# Reshaping a nanobody against a YncE family protein

Our target is a YncE family protein from Myxococcia: MYLANRTPPSLQVYDTSLGPTGVPRNVATGSSDICRAASSLTVFDPGAGERAYVTCFQDGQVYVVDPSGQTQVDDIVTVGRGPYGVAGIMGRKQLFVSNFLEDTIAVIDVDPTSRTRNRVVLRIGIPRAP

Our starting nanobody, numbered sequentially along its chain, is: QVKLQQSGGGLVQPGGSLRLSCAASESISNIYVMGWYRQAPGNQRELVATINNFGNPNYADSVKGRFTISRDNAKNTVYLQMNNLEPGDTAVYYCNLFQIDSPGKFQNYWGQGTQVTVSS

Predicted starting complex, target first:
């Protein structure tokens, strides 16, 4: 019986009303429109539940997504030209985003209790001219 | 559809080690994150560790320095090495794959769960 496992993730993510499969634990359960040129994805729990972070190469942005339930975009962060890689820093509640087209790294504060939440708080490197 | 098969887990004394594995049944997207969540009875599920398509790991504060996530790209398999286990690590561990397909749609897959019990 899988009912004792109703917890991972929240039941909103596991929509058991899906088609003929009945209990589709391994079926995709979320859908959301995001930028069309996504380059990287990471999932990080900054202290108030997991968030997905998507680098959007053409837009120069990072989408902050709540991956639970209906997979909702919570925020959009402008970071620099050609964001490509994203990595979290253990213990600091920060994300490092490499801006490939300008050779910089944007540091995003992701602490849910911070007044600079989802803002770039540091840029590393000198932007390369277009 | 991708299926996630977990292995590993079991009973161990405090200070011991375990290694969890999670294998994807077929090729996965170029843009993804895989990892583990855990849930103990009476608690909310929590993120433990993830690794993305570039090999960049993230860890929950409670496990950093003790757990190491890694990936074998040839096998579409991720591993969680759990060292210096404590009773507070007792939980069911669930593998997760969260990925973006070509049109930009999210896909979220879960393994069946693996019990880890740390007791003296």
């Amino acid at each position: 019986m899988y009912l004792a496992n109703r917890t991972p993730p929240s039941l909103q993510v596991y929509d058991t009303s899906l088609g003929p499969t009945g209990v589709p634990r391994n079926v995709a359960t979320g859908s959301s429109d995001i930028c069309r040129a996504a380059s990287s994805l990471t999932v990080f729990d900054p202290g108030a539940g997991e968030r997905a972070y998507v680098t959007c190469f053409q837009d120069g942005q990072v989408y902050v997504v709540d991956p639970s339930g209906q997979t909702q975009v919570d925020d959009i962060v402008t970071v620099g030209r050609g964001p490509y890689g994203v990595a979290g820093i253990m213990g600091r509640k920060q994300l490092f985003v490499s801006n490939f087209l300008e050779d910089t790294i944007a540091v995003i504060d992701v602490d849910p209790t911070s007044r600079t939440r989802n803002r770039v708080v540091l840029r590393i490197g000198i932007p390369r001219a277009p | 559809q991708v299926k996630l098969q977990q292995s590993g887990g079991g009973l161990v004394q405090p200070g011991g080690s375990l290694r969890l594995s999670c294998a994807a049944s077929e090729s996965i997207s170029n843009i993804y994150v895989m990892g583990w969540y855990r849930q103990a009875p009476g608690n909310q599920r929590e993120l433990v560790a993830t690794i993305n398509n570039f090999g960049n790991p993230n860890y929950a504060d409670s496990v950093k320095g003790r757990f190491t996530i890694s990936r074998d790209n040839a096998k579409n398999t991720v591993y969680l090495q759990m060292n210096n286990l404590e009773p507070g690590d007792t939980a069911v561990y669930y593998c997760n794959l969260f990925q973006i397909d070509s049109p930009g749609k999210f896909q979220n897959y879960w393994g069946q769960g693996t019990q880890v019990t740390v007791s003296s």

Every structure and binding effect we discuss is computed, not measured.

## Round 1: I31L, N53H, N58Y and F106H

We begin with four swaps. The binder's I31 rests on target residues A38 to L41, N53 grazes that stretch, and N58 hydrogen-bonds to the target's T42. Binder F106 sits against the target's I34, V54, V65 and T71.

As a result of these swaps, predicted affinity decreases. No reliable binding position emerges, and we cannot single out a culprit.

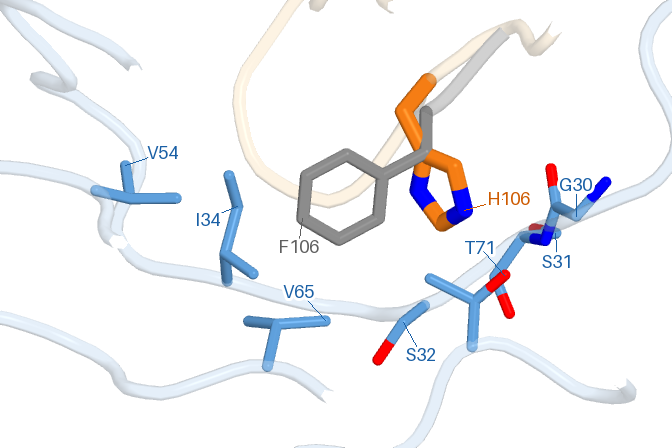
F106H is overlaid on the earlier pose near target I34, V54 and V65, with the old side chain gray, the new one orange and the target's residues blue. Only one of the repeated predictions is pictured each time, with dashes for its possible hydrogen bonds; only those that persist from model to model count as bonds in the text.

## Round 2: I31M

Now take binder position 31 alone, in CDR1, where isoleucine lies against the target's A38, S39, S40 and L41.

The binder with I31M is predicted to underperform the starting design, and its placement is uncertain. Methionine is also hydrophobic, so shape may be what matters: a longer, floppier chain probably fits less well.

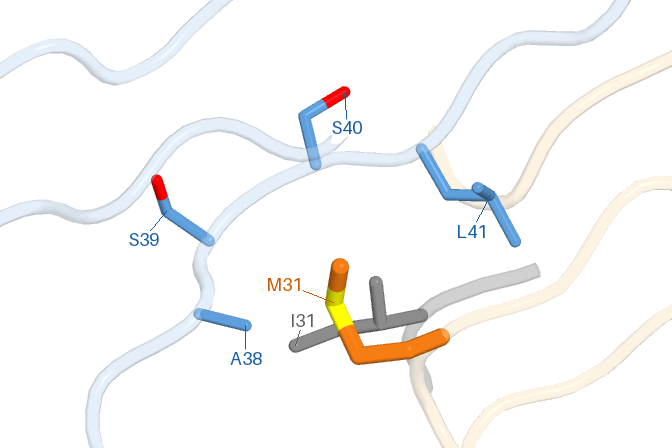
I31M is shown beside target A38, S39, S40 and L41.

## Round 3: T50M, N58L, G104L and Y109F

In the binder's CDR2, T50 hydrogen-bonds to the backbone of target V43, and N58 to target T42. In CDR3, G104 skims the target's S32 and I34, while Y109 leans on its N26 and V27.

According to the prediction, these swaps make the binder worse at holding the target. We get no dependable structure. Removing hydrogen-bonding side chains could contribute, but no swap is tested separately.

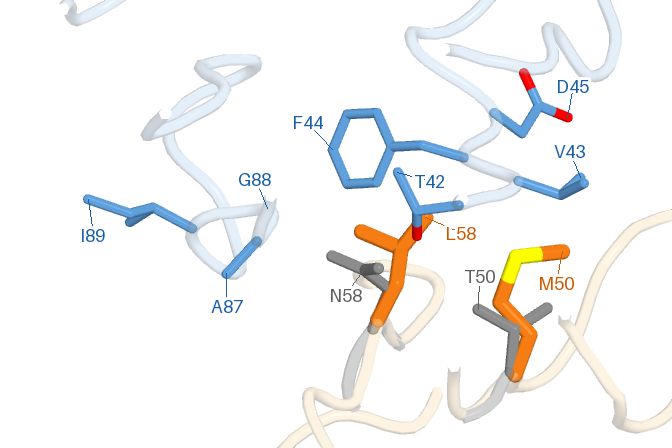
N58L and T50M are overlaid on the earlier pose near target T42, V43 and F44.

## Round 4: G104R

Stay with the binder's G104, which has no side chain and only brushes the target's S32 and I34.

The modelled complex with the G104R variant binds far more tightly than the starting one, so we carry this swap forward. The pose shifts, R104 packs against the target's I34 and R36, and binder T50 settles onto target V43. Notice that two positive charges are now neighbours. Presumably, packing along arginine's long side chain outweighs the repulsion.

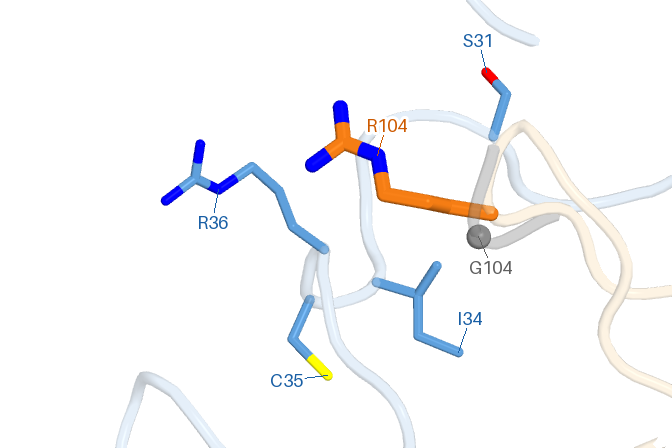
G104R appears with target I34, C35 and R36.

## Round 5: N30S, F98L, P103G and K105R

The binder's F98 touches target L41, A52, P67 and T71. Its K105 lies on target G30 and S31, its P103 grazes that same serine, and its N30 has no lasting partner.

Provided these swaps are present, the binder's hold is expected to tighten, and we keep all four. L98 retains only target L41, R105 moves to target S32, and S30 and G103 make no stable contact. Binder N53 gains hydrogen bonds to the backbone of target S39 and L41, and F106 reaches that leucine. Meanwhile, binder I31 loses target L41, and T50 loses target V43. The gain may come from this resettling, though no single swap can claim it.

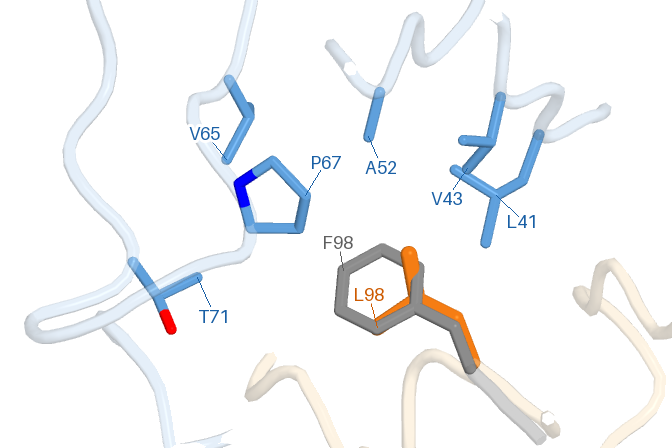
F98L is shown among target L41, A52, P67 and T71.

## Round 6: Q107L

In the best design so far, the CDR3 residue Q107 has no consistent contact with the target.

With Q107L, computed affinity falls. The leucine just reaches target A28, while its neighbour F106 loses a backbone hydrogen bond to target G30. Perhaps the swap unsettles the loop while burying too little surface to compensate.

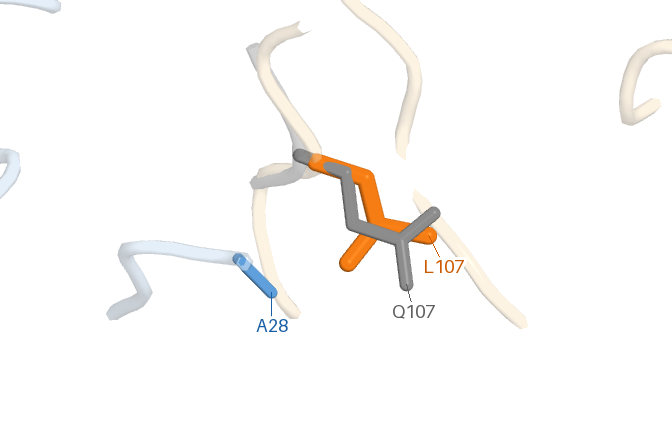
Q107L appears beside target A28.

## Round 7: F106T

Next door, the binder's F106 nestles among target I34, L41, V54, V65 and T71, its backbone bonded to target G30.

The binder with F106T falls far short of the best design so far in predicted binding, and cannot be placed reliably. Threonine is probably too small and polar for this largely hydrophobic patch.

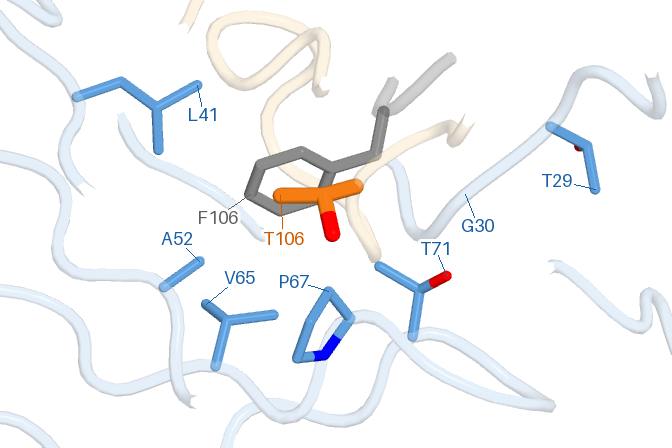
F106T is overlaid on the earlier pose near target L41, V65 and T71.

## Round 8: Y32L, V33I, F54L and Y109I

Binder V33 lies along the target strand from L41 to V43, and binder F54 covers target S40, Y84 and G85. The binder's Y32 and Y109 lightly touch target L41 and N26, respectively.

The prediction is that these swaps leave the binder poorer at gripping the target. It docks differently, with L32 on target F96 and I105, and I33 on target I89, R92 and F96. Its L54 and I109 find no steady partners. Together, the swaps seem to spoil the original fit.

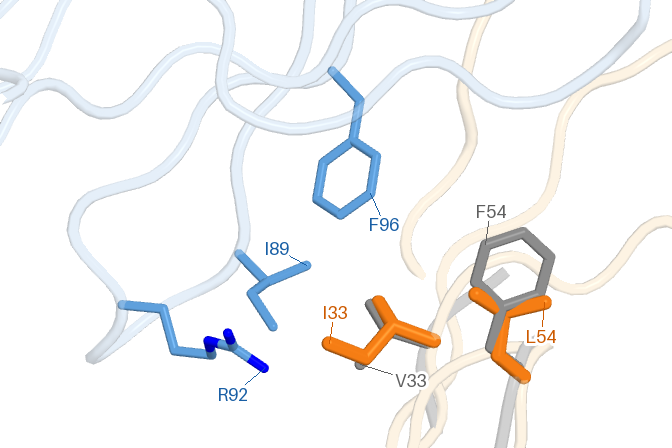
V33I and F54L are shown with target I89, R92 and F96, the old binder overlaid on the new pose.

## Round 9: G103R

The binder's G103 sits beside R104 in CDR3, without any regular target contact.

The G103R complex is predicted to bind about as tightly as the best design so far, so glycine stays. Binder T50 regains its hydrogen bond to target V43, but the new arginine engages nothing consistently, which may be why little changes.

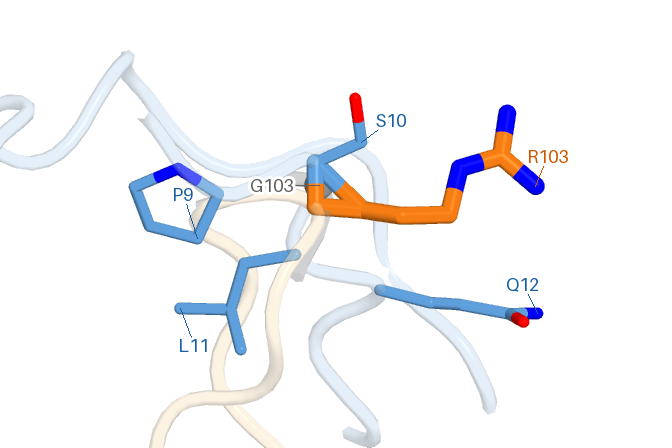
G103R is drawn with target P9, S10, L11 and Q12.

## Round 10: F54I

Back in CDR2, the ring of binder F54 rests on the target's S40, Y84 and G85.

With F54I in place, the modelled hold tightens, and we carry it forward. Isoleucine keeps target S40 and Y84 but gives up G85. Binder N52 gains a hydrogen bond to target T42, and N56 to the backbone of target V86. Binder L98 reaches target P67, although F106 loses its bond to target G30. A smaller, branched side chain plausibly lets CDR2 seat its polar groups better.

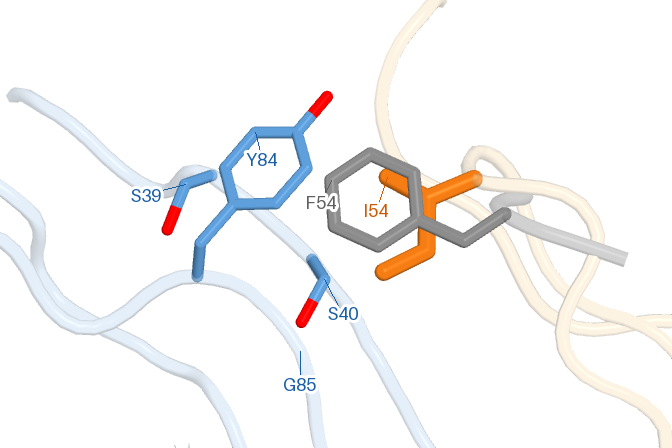
F54I is shown against target S40, Y84 and G85.

## Round 11: F106Y

Here we add just a hydroxyl to binder F106, which now contacts target S32, I34, L41, V54, V65 and T71.

As a result of F106Y, predicted affinity drops sharply, and no trustworthy pose remains. An aromatic ring is apparently not enough: the patch may lack room for the hydroxyl, or a partner to satisfy it.

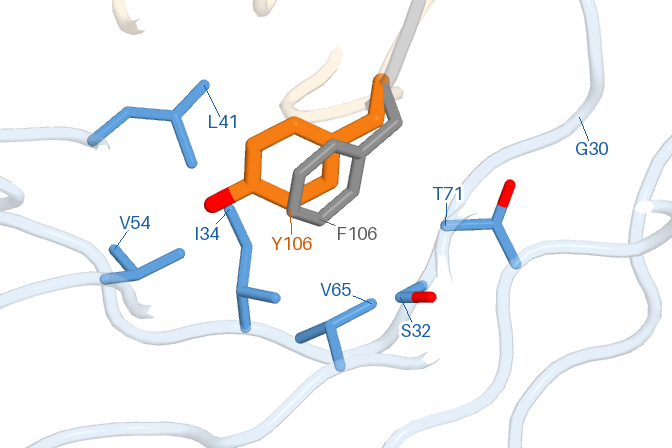
F106Y is overlaid on the earlier pose among target I34, L41, V54 and V65.

## Round 12: N53Y, I100F, F106Q and Y109F

Binder N53 hydrogen-bonds to the target backbone at S39 and L41. The binder's I100 and F106 share target I34, L41 and V54, and its Y109 touches target V27.

This variant is expected to bind much more weakly than the best design so far. Its placement is unresolved. Polar glutamine at binder position 106 is a reasonable suspect, given the single swaps there, but crowding or lost hydrogen bonds could also contribute.

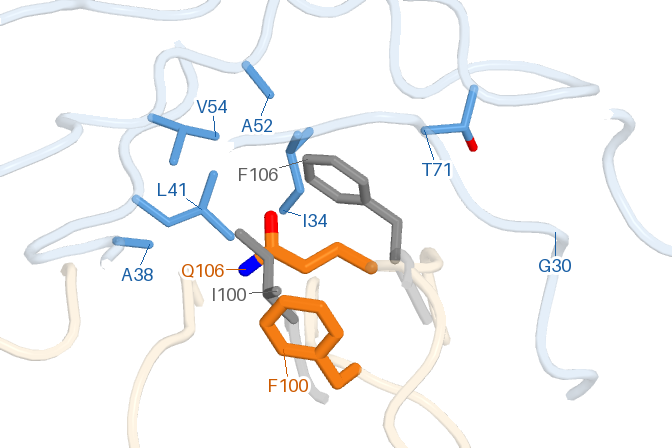
F106Q and I100F are overlaid on the earlier pose near target I34, L41 and V54.

## Round 13: N52D, L98F, R104G and N108A

Binder N52 hydrogen-bonds to target L41 and T42, and L98 touches target L41 and P67. Binder R104 lies against target I34 and R36, bonding to the former's backbone, while N108 skims target V27, T29 and P67.

According to the prediction, this set makes the binder far worse at holding on, with no clear pose. Undoing G104R probably costs something, though we cannot separate it from the other swaps.

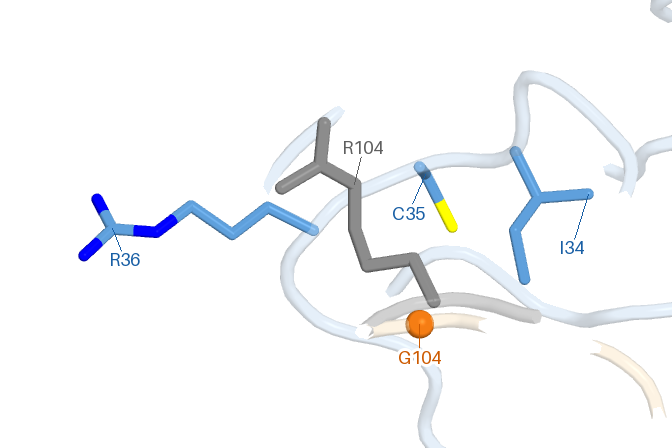
R104G is overlaid on the earlier pose beside target I34, C35 and R36.

## Round 14: Y32P

The binder's Y32, in CDR1, makes only glancing contact with target L41.

The computed Y32P complex is far less tight than the best design so far, and its geometry is uncertain. So faint a contact hardly explains that. Proline restricts the backbone and removes its amide hydrogen, which may displace the binder's neighbouring I31 and V33.

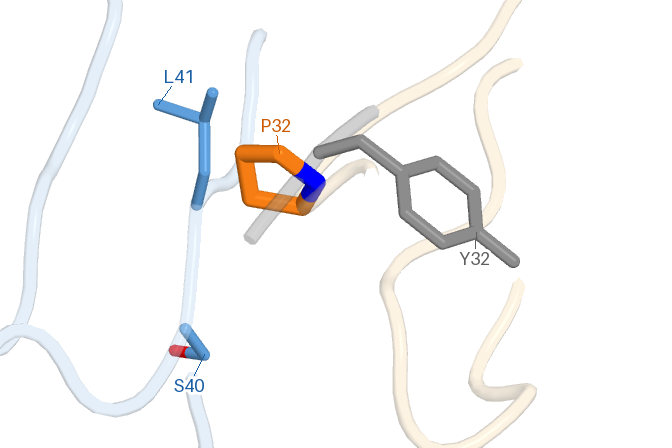
Y32P is overlaid on the earlier pose near target S40 and L41.

## Round 15: I31V, I54F, P57T and F106L

Binder I31 sits on target A38 to S40, I54 on target S40 and Y84, and F106 in its hydrophobic patch. Binder P57 has no regular partner.

Given these swaps, the predicted hold loosens. V31 keeps the same partners, F54 regains target G85, and T57 stays unengaged. L106 misses target S32 and V54. Binder I100 picks up target A38, but the binder's N52 and N53 lose their bonds to target T42 and L41, respectively. Both a less filled patch and the reversal of F54I could be responsible.

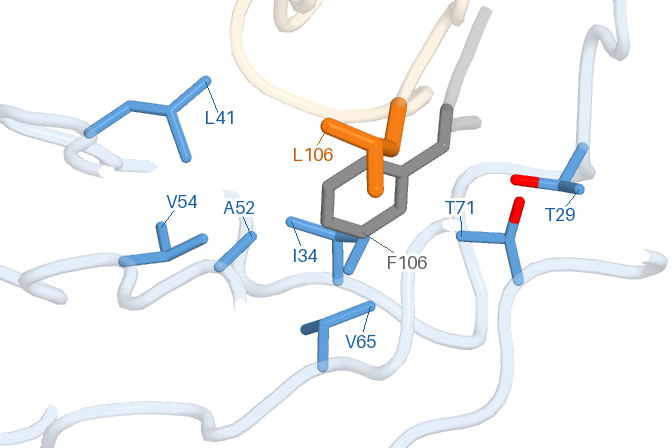
F106L appears among target I34, L41, V54, V65 and T71.

## Round 16: R105N

The binder's R105, in CDR3, now only brushes target S31.

With R105N, predicted affinity holds about level, and arginine stays. The asparagine grazes target G30, and binder L98 loses target P67. Position 105 seems to contribute little with either side chain.

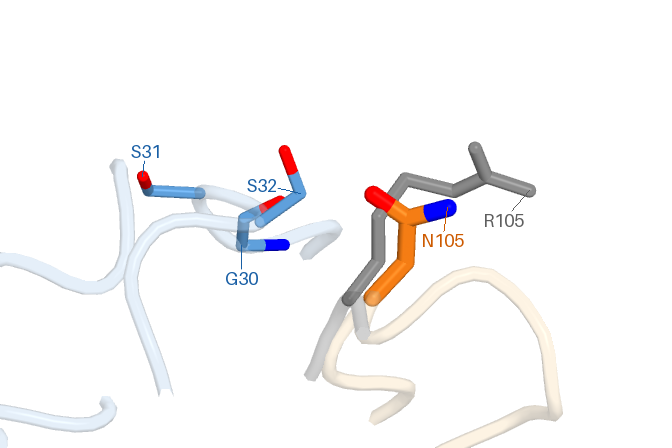
R105N is shown beside target G30, S31 and S32.

## What this target wants from a binder

The best design overall comes from round 10. It carries N30S, F54I, F98L, P103G, G104R and K105R, and is predicted to bind far better than the start, through a confidently modelled interface.

Here is its sequence: QVKLQQSGGGLVQPGGSLRLSCAASESISSIYVMGWYRQAPGNQRELVATINNIGNPNYADSVKGRFTISRDNAKNTVYLQMNNLEPGDTAVYYCNLLQIDSGRRFQNYWGQGTQVTVSS

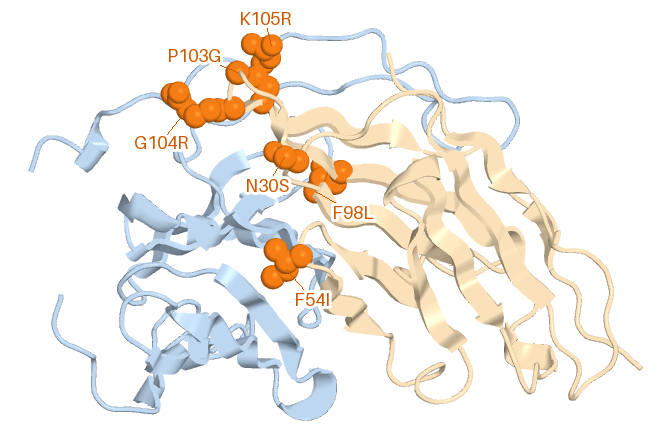
The whole final complex shows the target in pale blue and the binder in pale orange, with side chains that differ from the start as orange spheres.

So what do the predictions favor? In the binder's CDR3, they favor phenylalanine at 106, alongside I100 and L98, covering the target's hydrophobic surface around I34, L41, V54 and V65. They also favor arginine at binder position 104, despite the target's nearby R36.

In CDR1, the binder's compact, hydrophobic I31 and V33 follow the target from A38 to V43. In CDR2, isoleucine is preferred to phenylalanine at 54, with the binder's N52, N53 and N56 hydrogen-bonding to the target's backbone.

As for what to avoid in the binder, the predictions argue against methionine at 31, proline at 32 and leucine at 107, even though those last two positions scarcely meet the target. Above all, they favor leaving 106 large, aromatic and nonpolar, without so much as an added hydroxyl.